The target is a DUF1905 domain-containing protein from Alphaproteobacteria: MSYSFTGRLWRWQGEAPASWIFVTLPGDIAFEIKCQVADRRAWGSVAVEARIGATAWHTSLFPEKAAGSYLLPIKASVRKTENLGDGDEATIELTVKG

The starting design is an 87-residue minibinder: MKKKATAVLERNGKKLELRLGIVEVTDDDEKLEENVKEALKKAVPKLKDIEVVYMGVNNNPDFSDAFFVYDKDTGKRYFLLAKFEPQ

The two are predicted to dock like this:
Amino acid sequence: MSYSFTGRLWRWQGEAPASWIFVTLPGDIAFEIKCQVADRRAWGSVAVEARIGATAWHTSLFPEKAAGSYLLPIKASVRKTENLGDGDEATIELTVKG
Amino acid sequence: MKKKATAVLERNGKKLELRLGIVEVTDDDEKLEENVKEALKKAVPKLKDIEVVYMGVNNNPDFSDAFFVYDKDTGKRYFLLAKFEPQ
């Protein structure tokens, strides 16, 4: 299953390291993904391949229950290659790996 | 490049200082994440099923490499700040 959306990069606030940059999935996409993987399990992390522009990487979506969604971590290597930082928008393609 | 690794694992203001032993540091983020994951599981046995994401370098002069750690058993999230030194 593949999904595409535009999300804004944001930096985790408080005592977190400055490099903790994430995107929150839109609620409708998060719901679809949760339904796809929740057939037999609790709300947990979901393995994905993510892509921004030409840069693809393997990672997971991590539950953010308060928002009814998932967080996608945007690694420094990806941010450097795609010239992205806190506050920027990116078009993200996700492929759920099961 | 094998490096001596020390780290601080943190959640909710509580910090645990760790010796991670010798860790192979590489430009391949996925390999680095696997290597740190295995070292962290040995150092903190209660963390049996975890995910580790290398988030990048931060401004801390002592422990500059930042990782996101997720415990799949509990849903808890941790900061892991690591220092890699030449052997």

The site centers on a hydrophobic patch formed by target W20, F22, F62 and P73, which the binder covers with strand residues V53, M55, F68, Y70 and F79. Around it, the target presents polar S45, S60 and S77 and charged E64 and K75. Every structure described here, like every gain, loss or neutral effect, is a computational estimate and not a measurement.

## Mutant 1: R77I

Binder R77 rests against target W12 and forms a salt bridge with target E64. R77I is predicted to leave binding about the same, so the starting design stays. Isoleucine touches target W20 instead, perhaps making up for the lost contacts with hydrophobic packing.

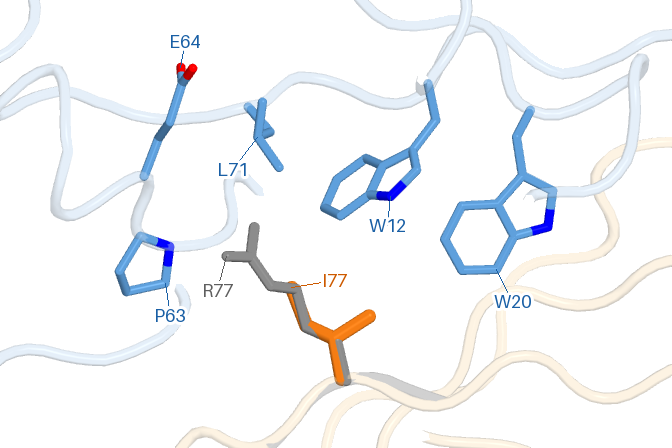
R77I, with the old side chain gray, the new one orange, and target residues including W12, W20 and E64 blue. Here and below, any dashes link polar atoms that lie close in one sampled model; the text counts only contacts that most of the models share.

## Mutant 2: E33I, F68K, R77K

Binder E33 and R77 pair with target K75 and E64, while binder F68 nestles among target W20, F22 and F62. The calculation strongly disfavors this mutant and finds no reliable binding pose. Burying lysine among aromatic rings is a plausible cause, though the mutations cannot be separated.

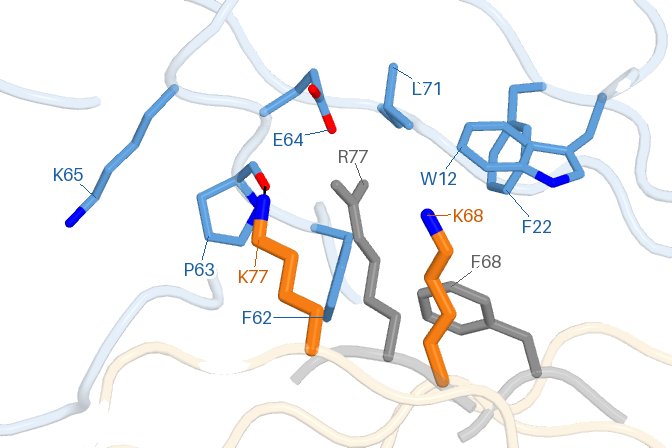
R77K and F68K near target W12, F22, F62 and E64.

## Mutant 3: E30D, Y70F, Y78M

Binder Y70 lies against target S45, F62 and P63. Binder E30 only grazes target H58 and K75, and Y78 grazes target W20. Predicted binding is essentially unchanged, and the mutations are dropped. F70 keeps the same neighbors, suggesting that the ring suffices for this packing. D30 pairs with target K75, while M78 makes no lasting contact.

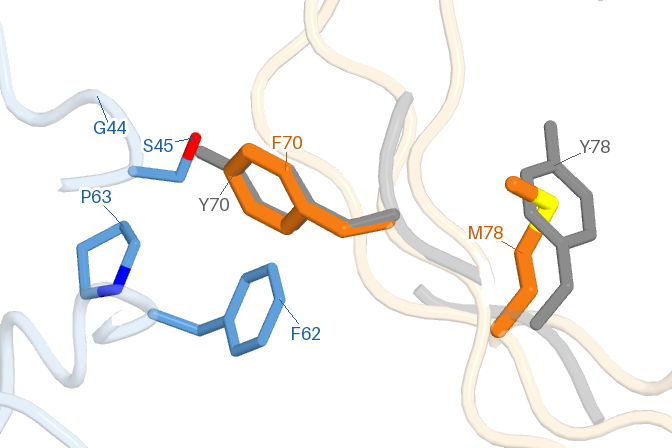
Y70F and Y78M with target S45, F62 and P63.

## Mutant 4: M55I, F68I, F79I

All three binder residues touch target W20, and M55 also shares a backbone hydrogen bond with target A76. These mutations are predicted to diminish binding sharply. No dependable pose emerges; branched isoleucines probably cannot fill the space that methionine and two rings occupy.

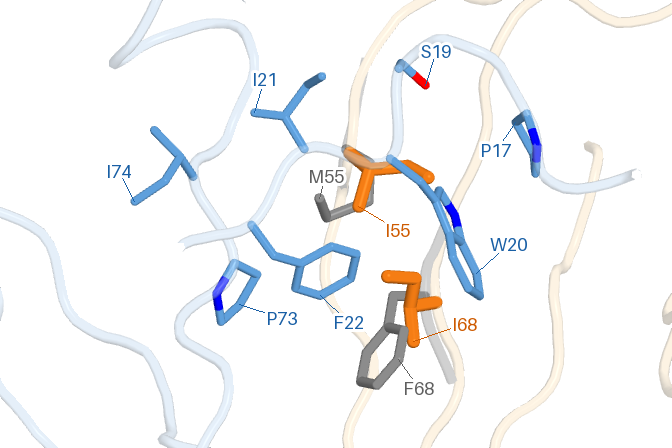
M55I and F68I, overlaid on the earlier design's pose, near target W20, F22 and P73.

## Mutant 5: F68K, Y70L, Y78D

Binder F68 and Y70 both contact target F62, while binder Y78 skims target W20. This combination is heavily disfavored by the calculation, which cannot place the binder with confidence. Both mutants containing F68K fare this way, casting suspicion on the lysine without isolating it.

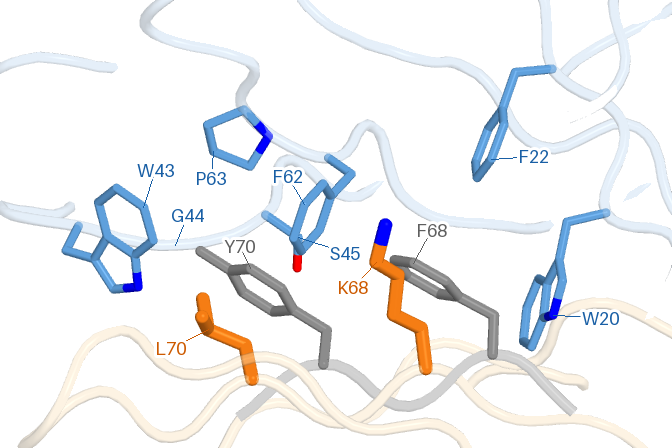
Y70L and F68K near target W20, F22, F62 and P63.

## Mutant 6: E51R

Binder E51 hydrogen-bonds to target S45 and S60 and leans on target F62. E51R alone is predicted to diminish binding greatly. Arginine retains target S60 and F62 but loses S45. Its length may suit this spot poorly, as may its positive charge on a target face bearing R41 and K75.

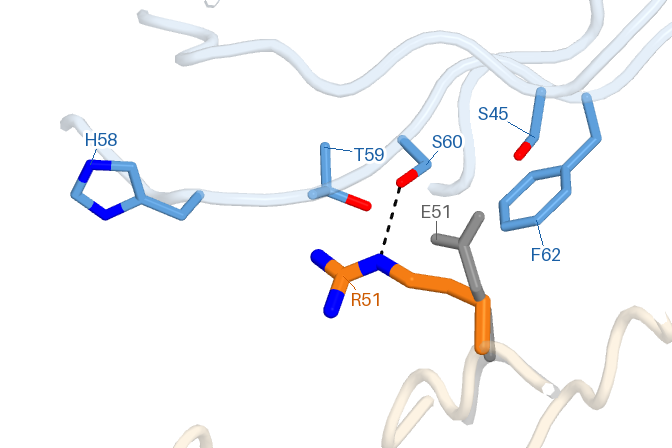
E51R beside target S45, S60 and F62.

## Mutant 7: D29E, Y54W, Y70M

In the binder, D29 hydrogen-bonds to target S77, Y54 brushes target K75, and Y70 spans target S45, F62 and P63. The calculation disfavors the mutant. E29 adds a salt bridge to target K75 and W54 meets target K75 and A76, but M70 keeps only target F62. Losing the broad ring may outweigh those gains.

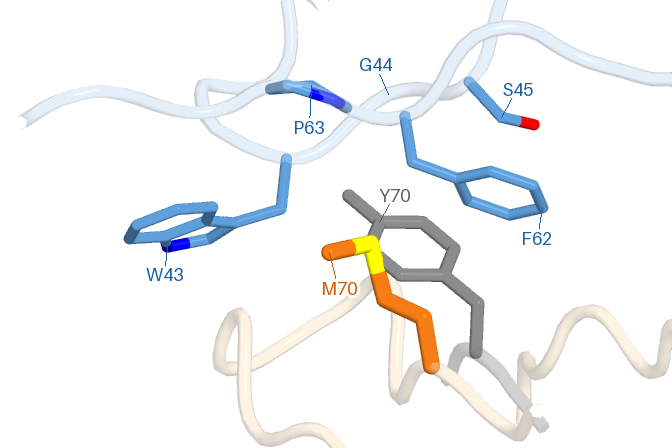
Y70M beside target S45, F62 and P63.

## Mutant 8: D29A, M55F, L81M

Binder D29 bonds to target S77, M55 sits on target W20, F22 and P73, and L81 touches target P17. Together, the mutations are predicted to diminish binding. F55 keeps its packing partners, but A29 cannot form the side-chain bond, and M81 shifts to target W20. Binder N58 and A66 also leave target P17, so the cost may be spread across several positions.

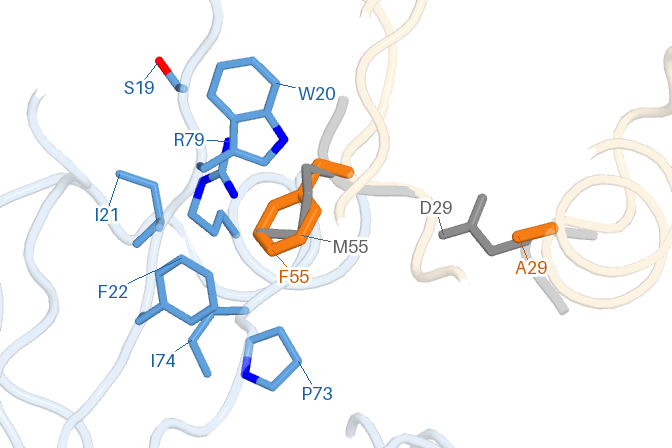
M55F and D29A, with target W20, F22 and P73.

## Mutant 9: K72N

K72, in a binder loop, scarcely reaches target S45. K72N is predicted to boost binding, making this the best design so far. Asparagine hydrogen-bonds to both the backbone and side chain of target S45. Binder Y70 now engages target W43 and binder D49 pairs with target R41, although binder E51 loses its serine bonds. The short, neutral amide probably lets the loop settle closer than lysine allows.

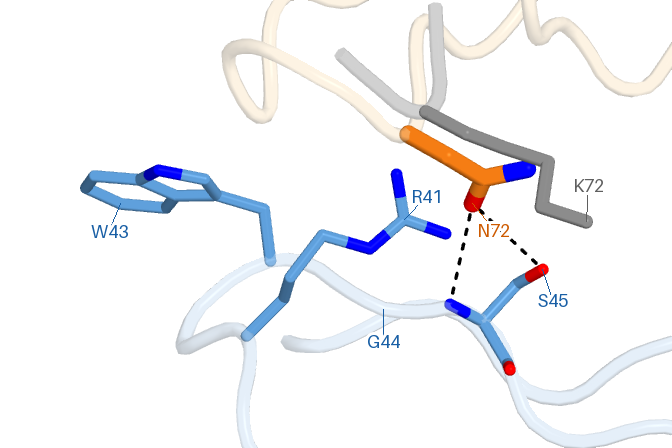
K72N beside target R41, W43 and S45.

## Mutant 10: M55F, N58Y, N72F

With K72N carried forward, binder N72 holds target S45, M55 covers the hydrophobic patch, and N58 touches target P17. The calculation strongly disfavors replacing them and gives no trustworthy pose. Phenylalanine cannot supply the side-chain hydrogen bonds of N72, though the other added rings may also interfere.

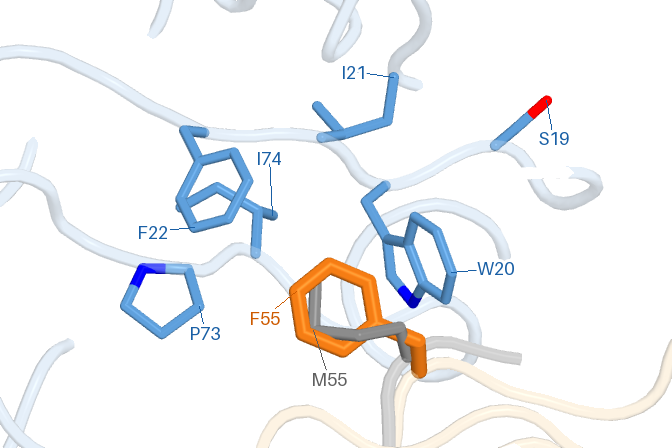
M55F among target W20, F22 and P73.

## Mutant 11: E51Y, V57S, T74M

Binder E51 leans on target F62, while V57 and T74 lightly touch target S19 and W43, respectively. This set is predicted to diminish binding substantially. Y51 lies against target S45 and S60 instead, and neither S57 nor M74 holds a contact. Binder M55 loses target S19 and F22, hinting that the mutations disturb the central fit.

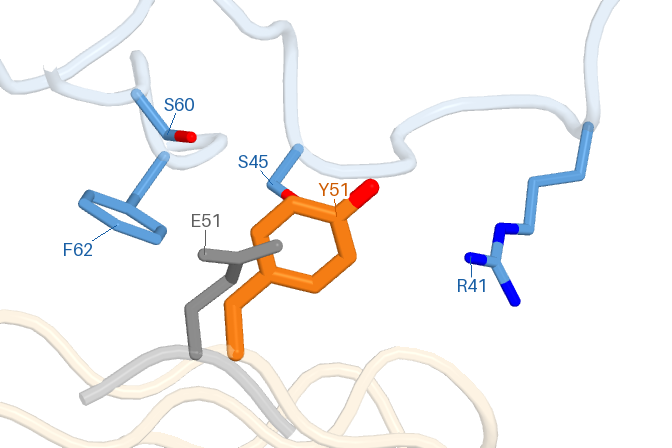
E51Y near target S45, S60 and F62.

## Mutant 12: E33L, M55Q, F68L

Binder E33 pairs with target K75, and M55 and F68 share target W20 and F22. The mutant is strongly disfavored by the calculation. L33 loses the salt bridge, while L68 still reaches the aromatic patch. Q55 bonds to the backbone of target I74 but packs only against target W20, suggesting that a polar amide is a poor substitute for hydrophobic coverage.

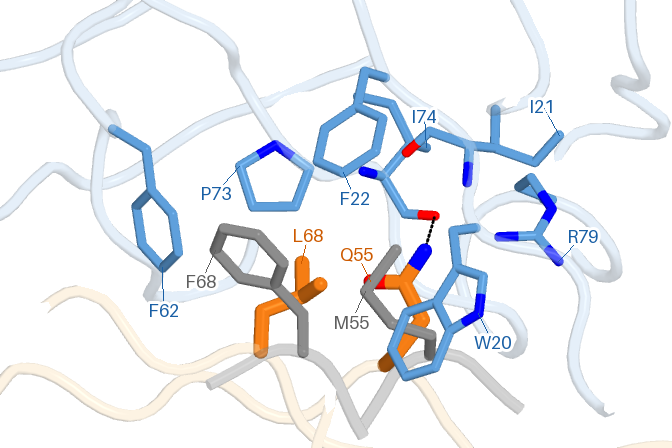
M55Q and F68L among target W20, F22, F62 and I74.

## Mutant 13: Y54F, P61L, V69I

Binder Y54 grazes target K75, and binder P61 and V69 have no consistent target partner. The calculation favors this mutant, and all three mutations join the best design so far. L61 reaches target P17, while F54 and I69 gain no contacts. Binder D29 replaces E33 as the partner of target K75, and binder E51 regains its bond to target S45. The leucine contact may help, but it is not tested alone.

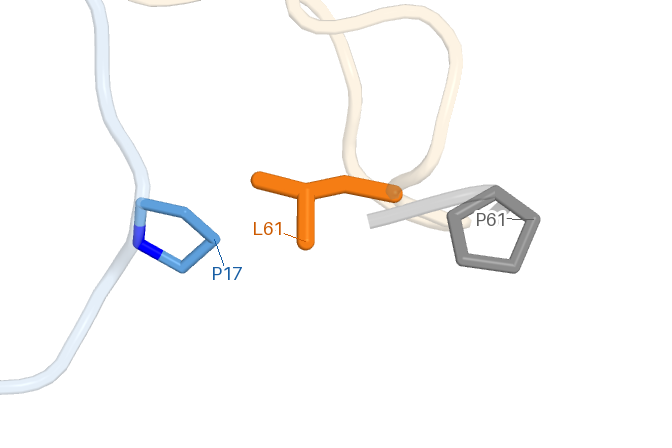
P61L beside target P17.

## Mutant 14: E51Q

Binder E51 now bonds to target S45 and touches target F62. E51Q is about neutral in the calculation and is not kept. Glutamine preserves the packing without the hydrogen bond, suggesting that negative charge is dispensable here.

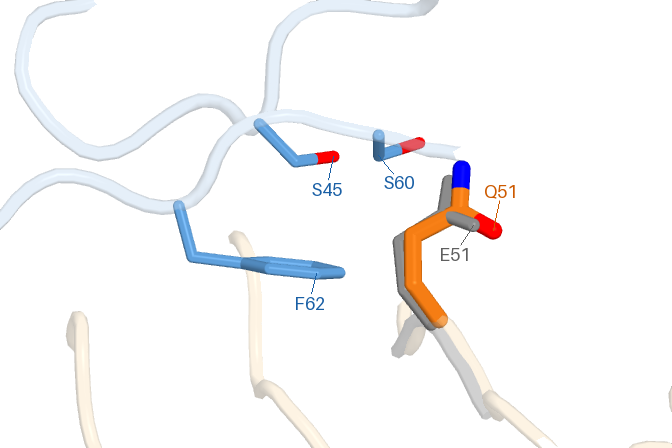
E51Q near target S45, S60 and F62.

## Mutant 15: M55V

Binder M55 contacts target W20, I21 and P73, and its backbone bonds to that of target A76. This single mutation is predicted to diminish binding severely. Valine retains only target W20, and even the backbone bond disappears. Methionine's long, flexible side chain apparently helps seat the whole strand.

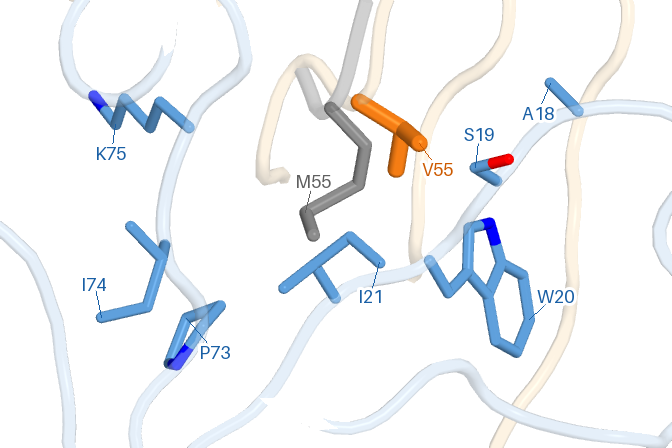
M55V among target W20, I21 and P73.

## Mutant 16: D29E, L47F, E51N

Binder D29 pairs with target K75, L47 has no stable target contact, and E51 meets target S45 and F62. The mutations are predicted to boost binding, and all three enter the best design so far. E29 keeps the salt bridge, packs against that lysine and bonds to target S77. N51 bonds to both target S45 and S60, while F47 gains no contact. A longer acid and a shorter amide may each match their partners' spacing better, though their shares of the gain are unknown.

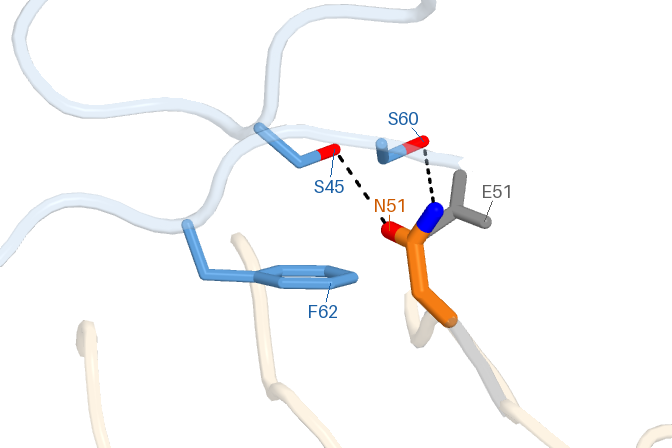
E51N beside target S45, S60 and F62.

## Mutant 17: N51L, V57N, Y70I

Binder N51 bonds to target S45 and S60, Y70 covers target F62 and P63 and bonds to the backbone of target W43, and V57 has no regular partner. The calculation heavily disfavors the mutant, leaving its pose uncertain. Leucine and isoleucine lack hydrogen-bonding side chains, which, with the lost ring, may explain the drop.

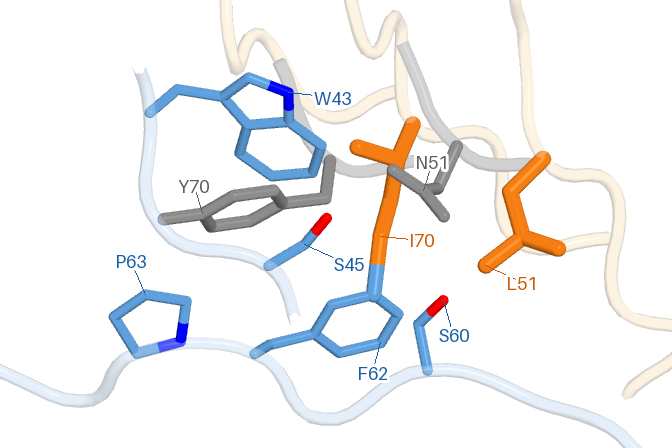
Y70I and N51L near target W43, S45, S60 and F62.

## Mutant 18: V53H

Binder V53 sits against target F62 and P73. V53H is predicted to diminish binding and is set aside. Histidine keeps target F62 but trades target P73 for T59, probably because its larger, more polar ring fits this hydrophobic spot less well.

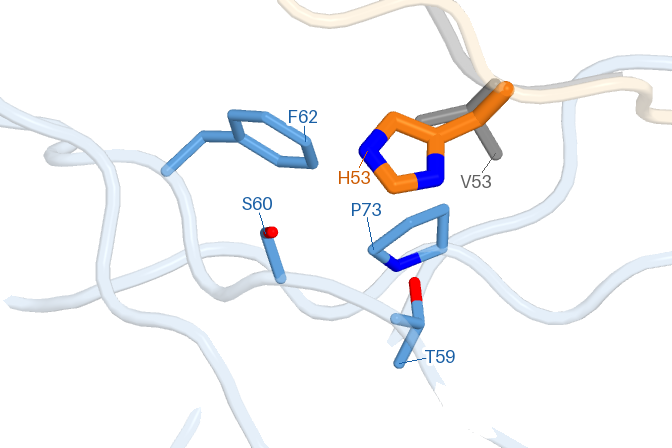
V53H near target T59, F62 and P73.

## The final design

Mutant 16 is the best overall, carrying D29E, L47F, E51N, Y54F, P61L, V69I and K72N. The calculation strongly favors it over the start and models its interface with confidence.

Final sequence: MKKKATAVLERNGKKLELRLGIVEVTDDEEKLEENVKEALKKAVPKFKDINVVFMGVNNNLDFSDAFFIYDNDTGKRYFLLAKFEPQ

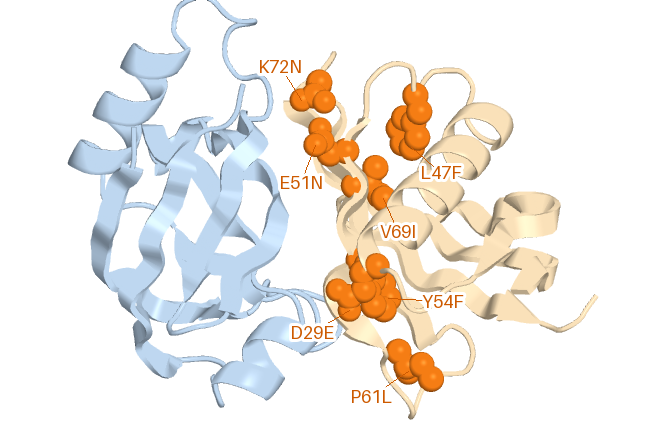
The final complex, with the target pale blue, the binder pale orange, and side chains that differ from the start as orange spheres.

The predictions favor a binder that covers target W20, F22, F62 and P73 with well-fitted hydrophobic side chains: flexible methionine at 55, small valine at 53, and aromatic rings at 68, 70 and 79. Single mutations support the first two, while the evidence for the rings comes from combined changes.

At the rim, they favor short amides at binder 51 and 72 to hydrogen-bond with the target's serines, glutamate at 29 facing target K75 and S77, and possibly leucine at 61 against target P17. They argue against shortening binder M55, placing arginine or similar bulk at 51, and bringing charged or polar side chains into the hydrophobic center.